Target, holo-[acyl-carrier-protein] synthase from Chloroflexota: MLSVGVDLTEIPRIRRALDRWGERFLRRIYTPAEVAYCRGRVPELAARFAAKEAISKALGTGLVGVSWVEMEVLADHRGKPLVALHGRALARARELGLDEWAISLTHTDATAAAFVVAMGSSQETRPGQP

Starting binder: SKKEELKKQYKKIAAAFLEFARKNYPPEEVKMFAEKFEEGENGDYIDGLVELGRENIEPDDIFNQMIKELGLDAAMDLLDPIDEQVEKLKKENQ

Backbone model:
């Protein structure tokens, strides 16, 4: 199986949320590791916001039944973004047989974008379950 | 049924939101919020939760719906009343 997701987020939207709600906004949307990595840099936060929406599209749910913090976007030692799924988002990916994930992030001064690809390495078919 | 139980939880949360909104927003915005909650109760949102096997509404479920229907600003402004009601419902459904 091959699945994709793409999303855009306006950076000023994230800047306003951070200015107004601070830590409440961060805790709702991001993991502690993501917050630490981004260090308050709004374009990086916006890119990860877009990434979580893109991941949810690749899961076929949108944001129904999954949480923002369950779709974690980390970075390796070189700064390459990596997807880590947890909880309900992980369960959904397993249901779909999506066990390999790739992601790319970019931004302009005004817009952040995320593109994800997910695939199943074995092409296993499972009976559908809620 | 699972769907009816989720609808009951949804209605309680929507009522708490609308009570808060009446005190803090103009009447025309409160009417729009009420219409959006009614759409969520009777639309694909509850069906999606049922299909995913959810027994309870989590805070993020309502927050996500509110971001989509009302925008991030409105969702964040109203998060505390929604979270409190969701946590209350989780204790009642244990």
């Amino acid at each position: 199986m091959l699945s994709v997701g793409v999303d855009l987020t306006e950076i000023p939207r994230i800047r306003r949320a951070l200015d107004r709600w601070g830590e409440r906004f961060l805790r709702r949307i991001y993991t502690p590791a993501e917050v630490a990595y981004c260090r308050g840099r709004v374009p990086e936060l916006a890119a990860r916001f877009a990434a979580k929406e893109a991941i949810s599209k690749a899961l076929g749910t949108g944001l129904v039944g999954v949480s923002w913090v369950e779709m974690e976007v980390l970075a390796d030692h070189r700064g390459k973004p990596l997807v880590a799924l947890h909880g309900r988002a992980l369960a959904r990916a397993r249901e779909l047989g999506l066990d390999e994930w790739a992601i790319s992030l970019t931004h302009t001064d005004a817009t952040a974008a995320a593109f994800v690809v997910a695939m199943g390495s074995s092409q296993e078919t499972r009976p559908g379950q809620p | 049924s699972k769907k009816e139980e989720l609808k009951k939880q949804y209605k309680k949360i929507a009522a708490a939101f609308l009570e808060f909104a009446r005190k803090n927003y103009p009447p025309e915005e409160v009417k729009m919020f009420a219409e959006k909650f009614e759409e969520g109760e009777n639309g694909d949102y509850i069906d999606g939760l049922v299909e995913l096997g959810r027994e309870n509404i989590e805070p993020d479920d309502i927050f996500n719906q509110m971001i989509k229907e009302l925008g991030l600003d409105a969702a964040m402004d109203l998060l505390d009343p929604i979270d409190e009601q969701v946590e209350k419902l989780k204790k009642e459904n244990q």

All structures and binding changes here are predicted by computer, not measured.

## Variant 1

What do Arg54Gln and Leu79Tyr do to the starting binder?

Prediction: It binds more weakly. Arg54 had hydrogen-bonded to the target's Gly65 backbone and rested against its Arg88, while Leu79 lay on its Arg28. The variant cannot be placed reliably, so its contacts are unknown.

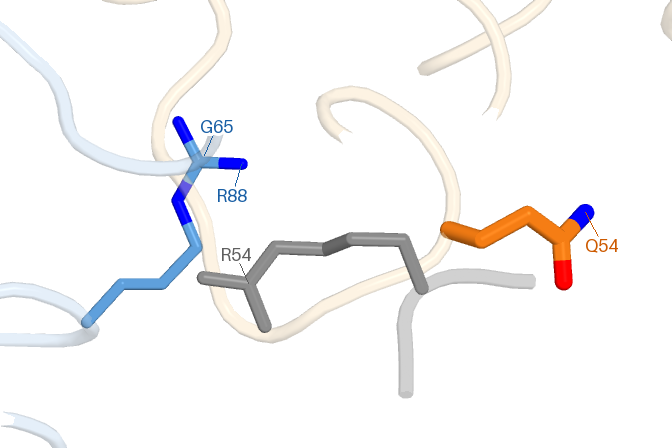
Arg54Gln overlaid on the starting pose near target Gly65 and Arg88, with the old side chain gray, the new orange and the target blue. These views use one predicted model apiece and draw its polar contacts as dashes; the text counts only contacts that most of the models share.

## Variant 2

How do Glu41Ala, Asp73Glu and Leu79Ala fare?

Prediction: Affinity is higher, making this the current lead. The longer Glu73 stays against the target's Trp21 and adds a salt bridge to its Arg16, a plausible source of the gain. Ala79 only grazes target Arg28, and position 41 makes no consistent contact.

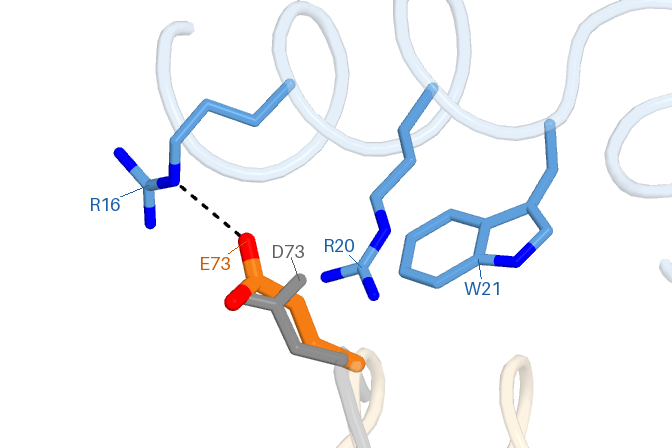
Asp73Glu with target Arg16, Arg20 and Trp21.

## Variant 3

What follows from Tyr45Asp, Asn64Asp and Met76Ser?

Prediction: Binding is much weaker, with no reliable pose. Tyr45 had covered target Val64, and Met76 target Trp21 and Phe25, surfaces that small polar residues probably suit poorly. Aspartate also lacks the amide hydrogens that Asn64 can donate to the target's backbone.

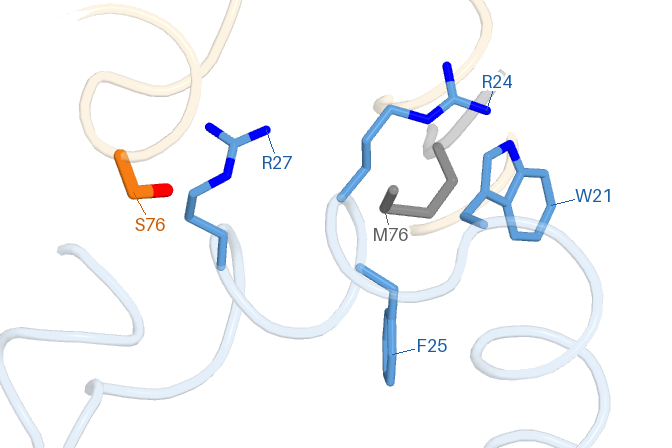
Met76Ser overlaid on the lead's pose near target Trp21, Arg24, Phe25 and Arg27.

## Variant 4

What about Leu49Tyr, Asn64Tyr and Ala79Tyr?

Prediction: This is a far weaker binder. All three rings touch the target, but position 64 loses its hydrogen bonds to target Trp68 and the backbone of Leu63 and Val66. Extra packing apparently cannot replace them.

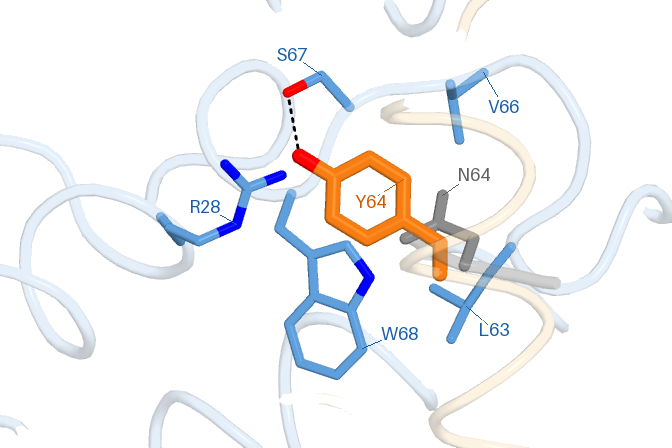
Asn64Tyr with target Arg28, Leu63, Val66, Ser67 and Trp68.

## Variant 5

Where do Phe63Tyr, Met76Phe and Asp80Tyr leave the design?

Prediction: Affinity is far lower, and the pose is uncertain. Phe63 had nestled against target Arg28, Ile29 and Trp68, where an added hydroxyl may not fit. Phe76 puts a rigid ring where methionine met the target's aromatics, and Tyr80 removes the charge paired with target Arg24.

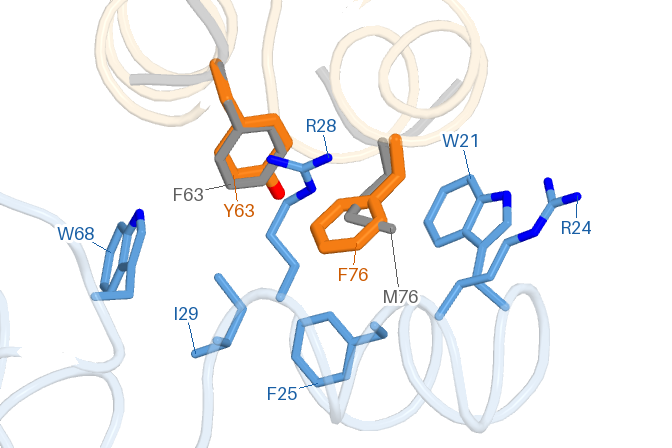
Met76Phe and Phe63Tyr with target Trp21, Arg24, Phe25, Arg28, Ile29 and Trp68.

## Variant 6

What happens with Arg54His and Glu58Phe?

Prediction: The pair is deleterious. Both binder positions still touch target Arg88, but His54 lacks the hydrogen bond to target Gly65, and Phe58 removes a negative charge beside that arginine. Either could matter.

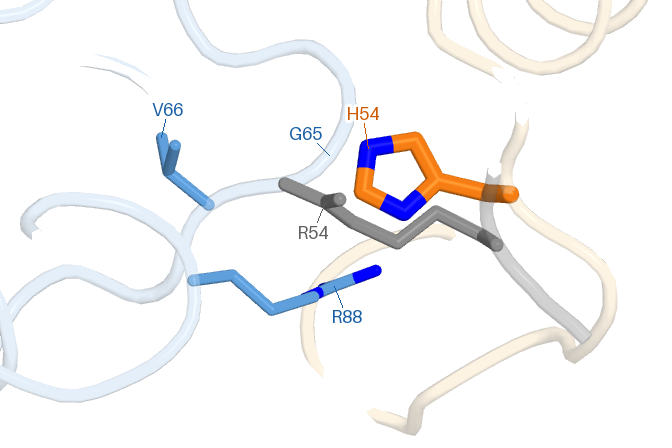
Arg54His with target Gly65, Val66 and Arg88.

## Variant 7

How does the binder respond to Leu72Met and Asp77Pro?

Prediction: It binds more weakly. Met72 keeps target Phe25 and Phe49 but loses Arg13. Pro77 trades a salt bridge to target Arg20 for contact with Trp21, and may also distort its helix.

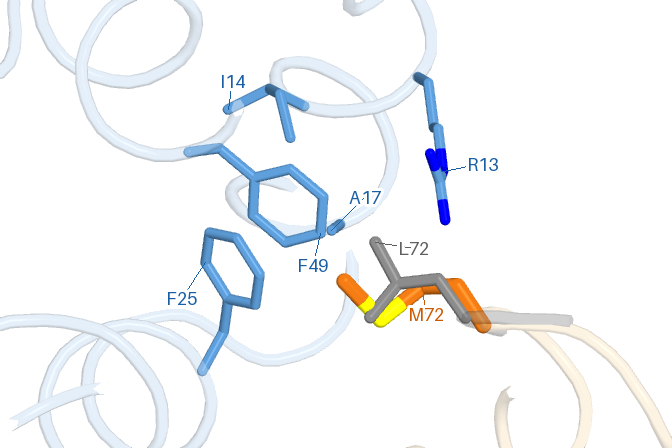
Leu72Met with target Arg13, Ile14, Ala17, Phe25 and Phe49.

## Variant 8

What do Tyr45Leu and Val86Ile bring?

Prediction: Binding is tighter, and both swaps join the current lead. Leu45 touches target Val64 less than tyrosine did, and position 86 has no consistent contact, so neither explains the gain directly. The binder's Asp61 does gain a hydrogen bond to the target's Gly65 backbone.

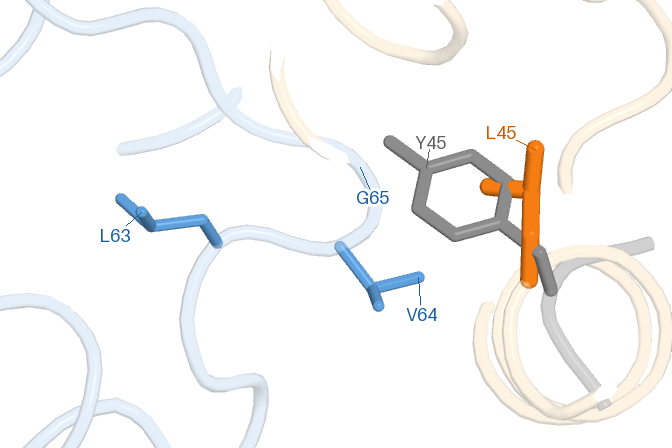
Tyr45Leu with target Leu63, Val64 and Gly65.

## Variant 9

What is the effect of Ile13Leu, Phe37Leu and Phe63Val?

Prediction: They are strongly deleterious. Val63 keeps target Arg28 but no longer reaches Ile29 or Trp68, probably leaving a hydrophobic gap. Binder positions 13 and 37 make no lasting target contact, though they could affect the fold.

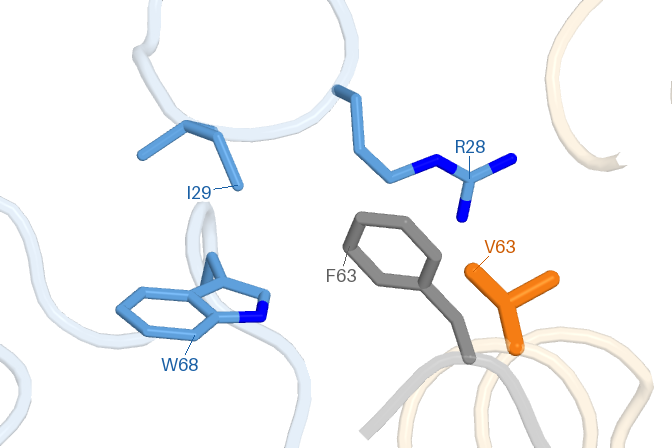
Phe63Val with target Arg28, Ile29 and Trp68.

## Variant 10

How do Arg54Ile and Ile67Glu compare with the current lead?

Prediction: Affinity is lower. Ile54 loses the hydrogen bond to target Gly65. Glu67 leaves target Trp68 for a salt bridge to Arg13, but also approaches the target's Glu53, whose like charge may offset that gain.

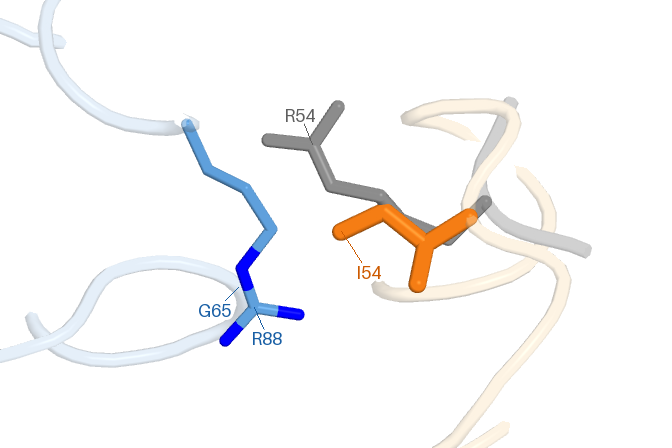
Arg54Ile with target Gly65 and Arg88.

## Variant 11

What comes of Arg54Leu, Glu58Ser and Phe63Leu?

Prediction: Binding is much weaker. Ser58 hydrogen-bonds to target Arg88, but Leu54 loses target Gly65. Leu63, like valine earlier, misses target Ile29 and Trp68, suggesting that hydrophobicity without the ring's reach is insufficient.

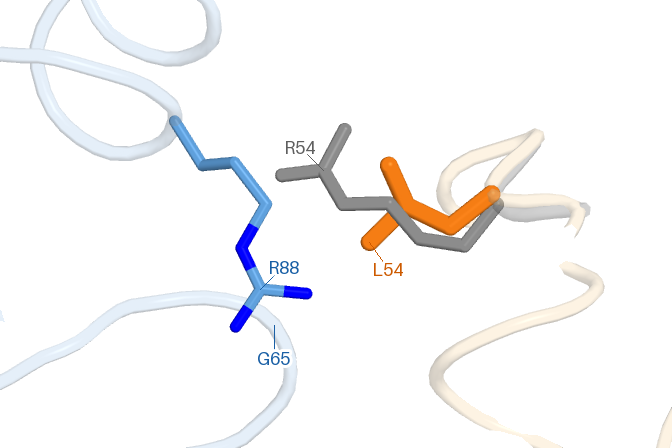
Arg54Leu with target Gly65 and Arg88.

## Variant 12

What do Ala79Glu and Asp80Tyr do together?

Prediction: They make a weaker binder. Glu79 forms salt bridges to target Arg24 and Arg28, while Tyr80 gives up the Arg24 bridge and finds no stable partner. The acid may be better placed at 80.

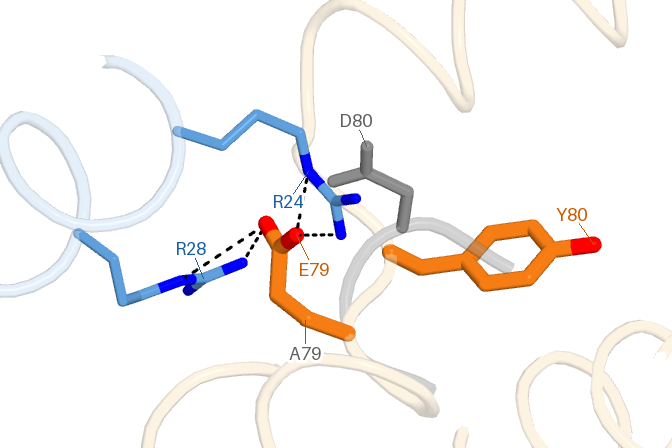
Ala79Glu and Asp80Tyr with target Arg24 and Arg28.

## Variant 13

How do Gly48Met and Arg54Thr turn out?

Prediction: The pair is about neutral, and the current lead stays. Thr54 loses target Gly65 and Arg88, while Met48 settles against target Thr61 and Val64, where glycine offered almost nothing. The two changes may cancel.

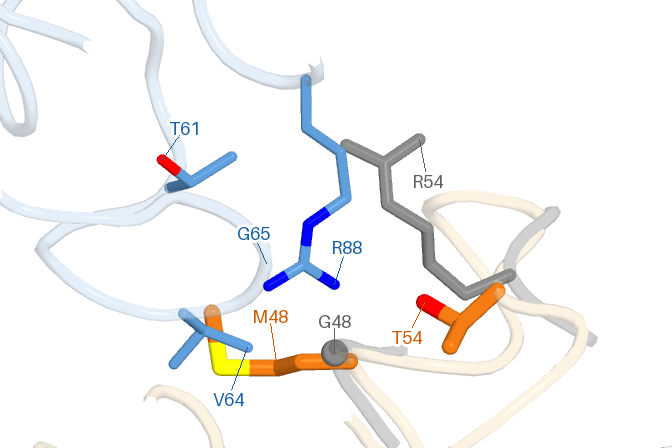
Arg54Thr and Gly48Met with target Thr61, Val64, Gly65 and Arg88.

## Variant 14

What about Leu45Ala, Gly48Ser and Leu72Trp?

Prediction: Affinity is lower. Ala45 and Ser48 still only brush target Val64. The bulky Trp72 adds target Ile29 and Trp68 but loses Arg13, and the binder's Glu73 loses its bridge to target Arg16, perhaps because the ring shifts the helix.

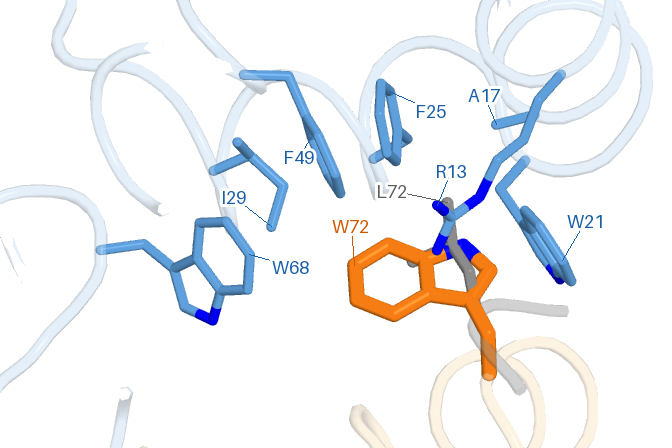
Leu72Trp with target Arg13, Ala17, Trp21, Phe25, Ile29, Phe49 and Trp68.

## Variant 15

What changes with Leu45Phe and Met76Ile?

Prediction: The design binds more tightly and becomes the current lead. Phe45 only skims target Val64. Ile76 keeps target Trp21, Arg24 and Phe25 but releases Arg28. The binder's Glu73 and Asp77 backbone gain hydrogen bonds to target Trp21 and Arg24, respectively, although Asp77 loses its bridge to target Arg20. Branched isoleucine may seat this helix better.

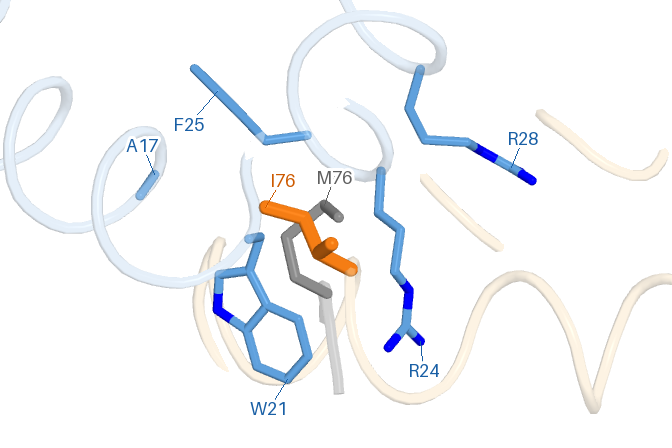
Met76Ile with target Ala17, Trp21, Arg24, Phe25 and Arg28.

## Variant 16

How do Glu58Asn, Asp61Gly and Ile76Leu fare?

Prediction: Affinity is far lower. Two acids beside target Arg88 disappear, along with Asp61's salt bridge. Leu76 still lies on target Trp21 and Phe25, so the lost charges seem the likelier cause.

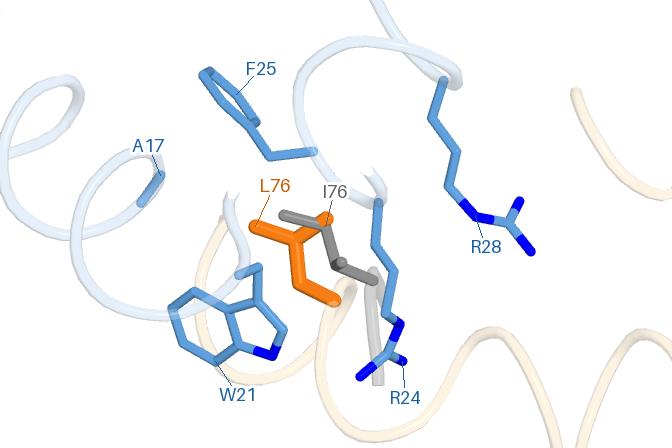
Ile76Leu with target Ala17, Trp21, Arg24, Phe25 and Arg28.

## Variant 17

What results from Lys12Glu, Phe63Leu and Ile76Met?

Prediction: This is a much weaker binder. Leu63 again misses target Ile29 and Trp68, Met76 loses target Arg24, and position 12 has no consistent contact. Methionine served in earlier leads, so suspicion falls mainly on position 63.

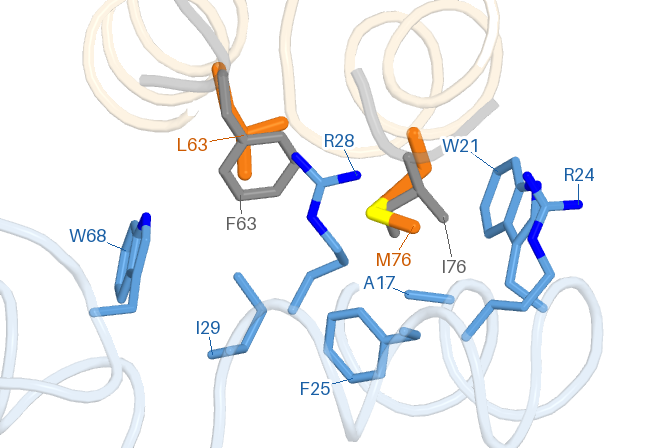
Ile76Met and Phe63Leu with target Ala17, Trp21, Arg24, Phe25, Arg28, Ile29 and Trp68.

## The final design

Variant 15 is the best overall, with a confidently modelled interface and much higher predicted affinity than the start. It carries Glu41Ala, Tyr45Phe, Asp73Glu, Met76Ile, Leu79Ala and Val86Ile.

Final sequence: SKKEELKKQYKKIAAAFLEFARKNYPPEEVKMFAEKFEEGANGDFIDGLVELGRENIEPDDIFNQMIKELGLEAAIDLADPIDEQIEKLKKENQ

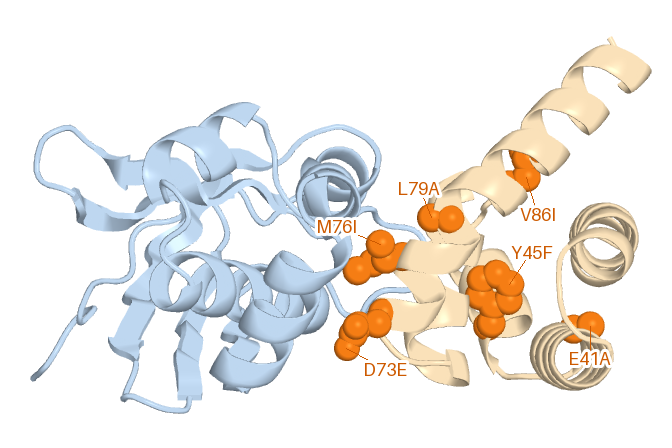
The final complex, with the target pale blue, the binder pale orange and side chains changed from the start as orange spheres.

## What this target wants

Since swaps always came in groups, single-position preferences are inferences. The predictions favor a hydrophobic center on the binder: Phe63 against target Ile29 and Trp68, Ile67 against Trp68, Leu72 against Phe25 and Phe49, and Ile76 against Trp21 and Phe25. Along the target's loop, they favor binder Leu49 and Leu52 over Val64, with Asn64 and Arg54 supplying hydrogen bonds to the target's backbone.

Around this center, they favor binder acids facing target arginines: Glu58 and Asp61 by Arg88, Glu73 by Arg20, and Asp60, Asp80 and Asp83 by Arg28. A small alanine suffices at binder position 79.

The predictions argue against replacing the binder's Phe63 or Asn64, stripping its acids near target Arg88, or adding large rings at 72, 76, 79 or 80. A new contact is unlikely to help when it costs a well-fitted one.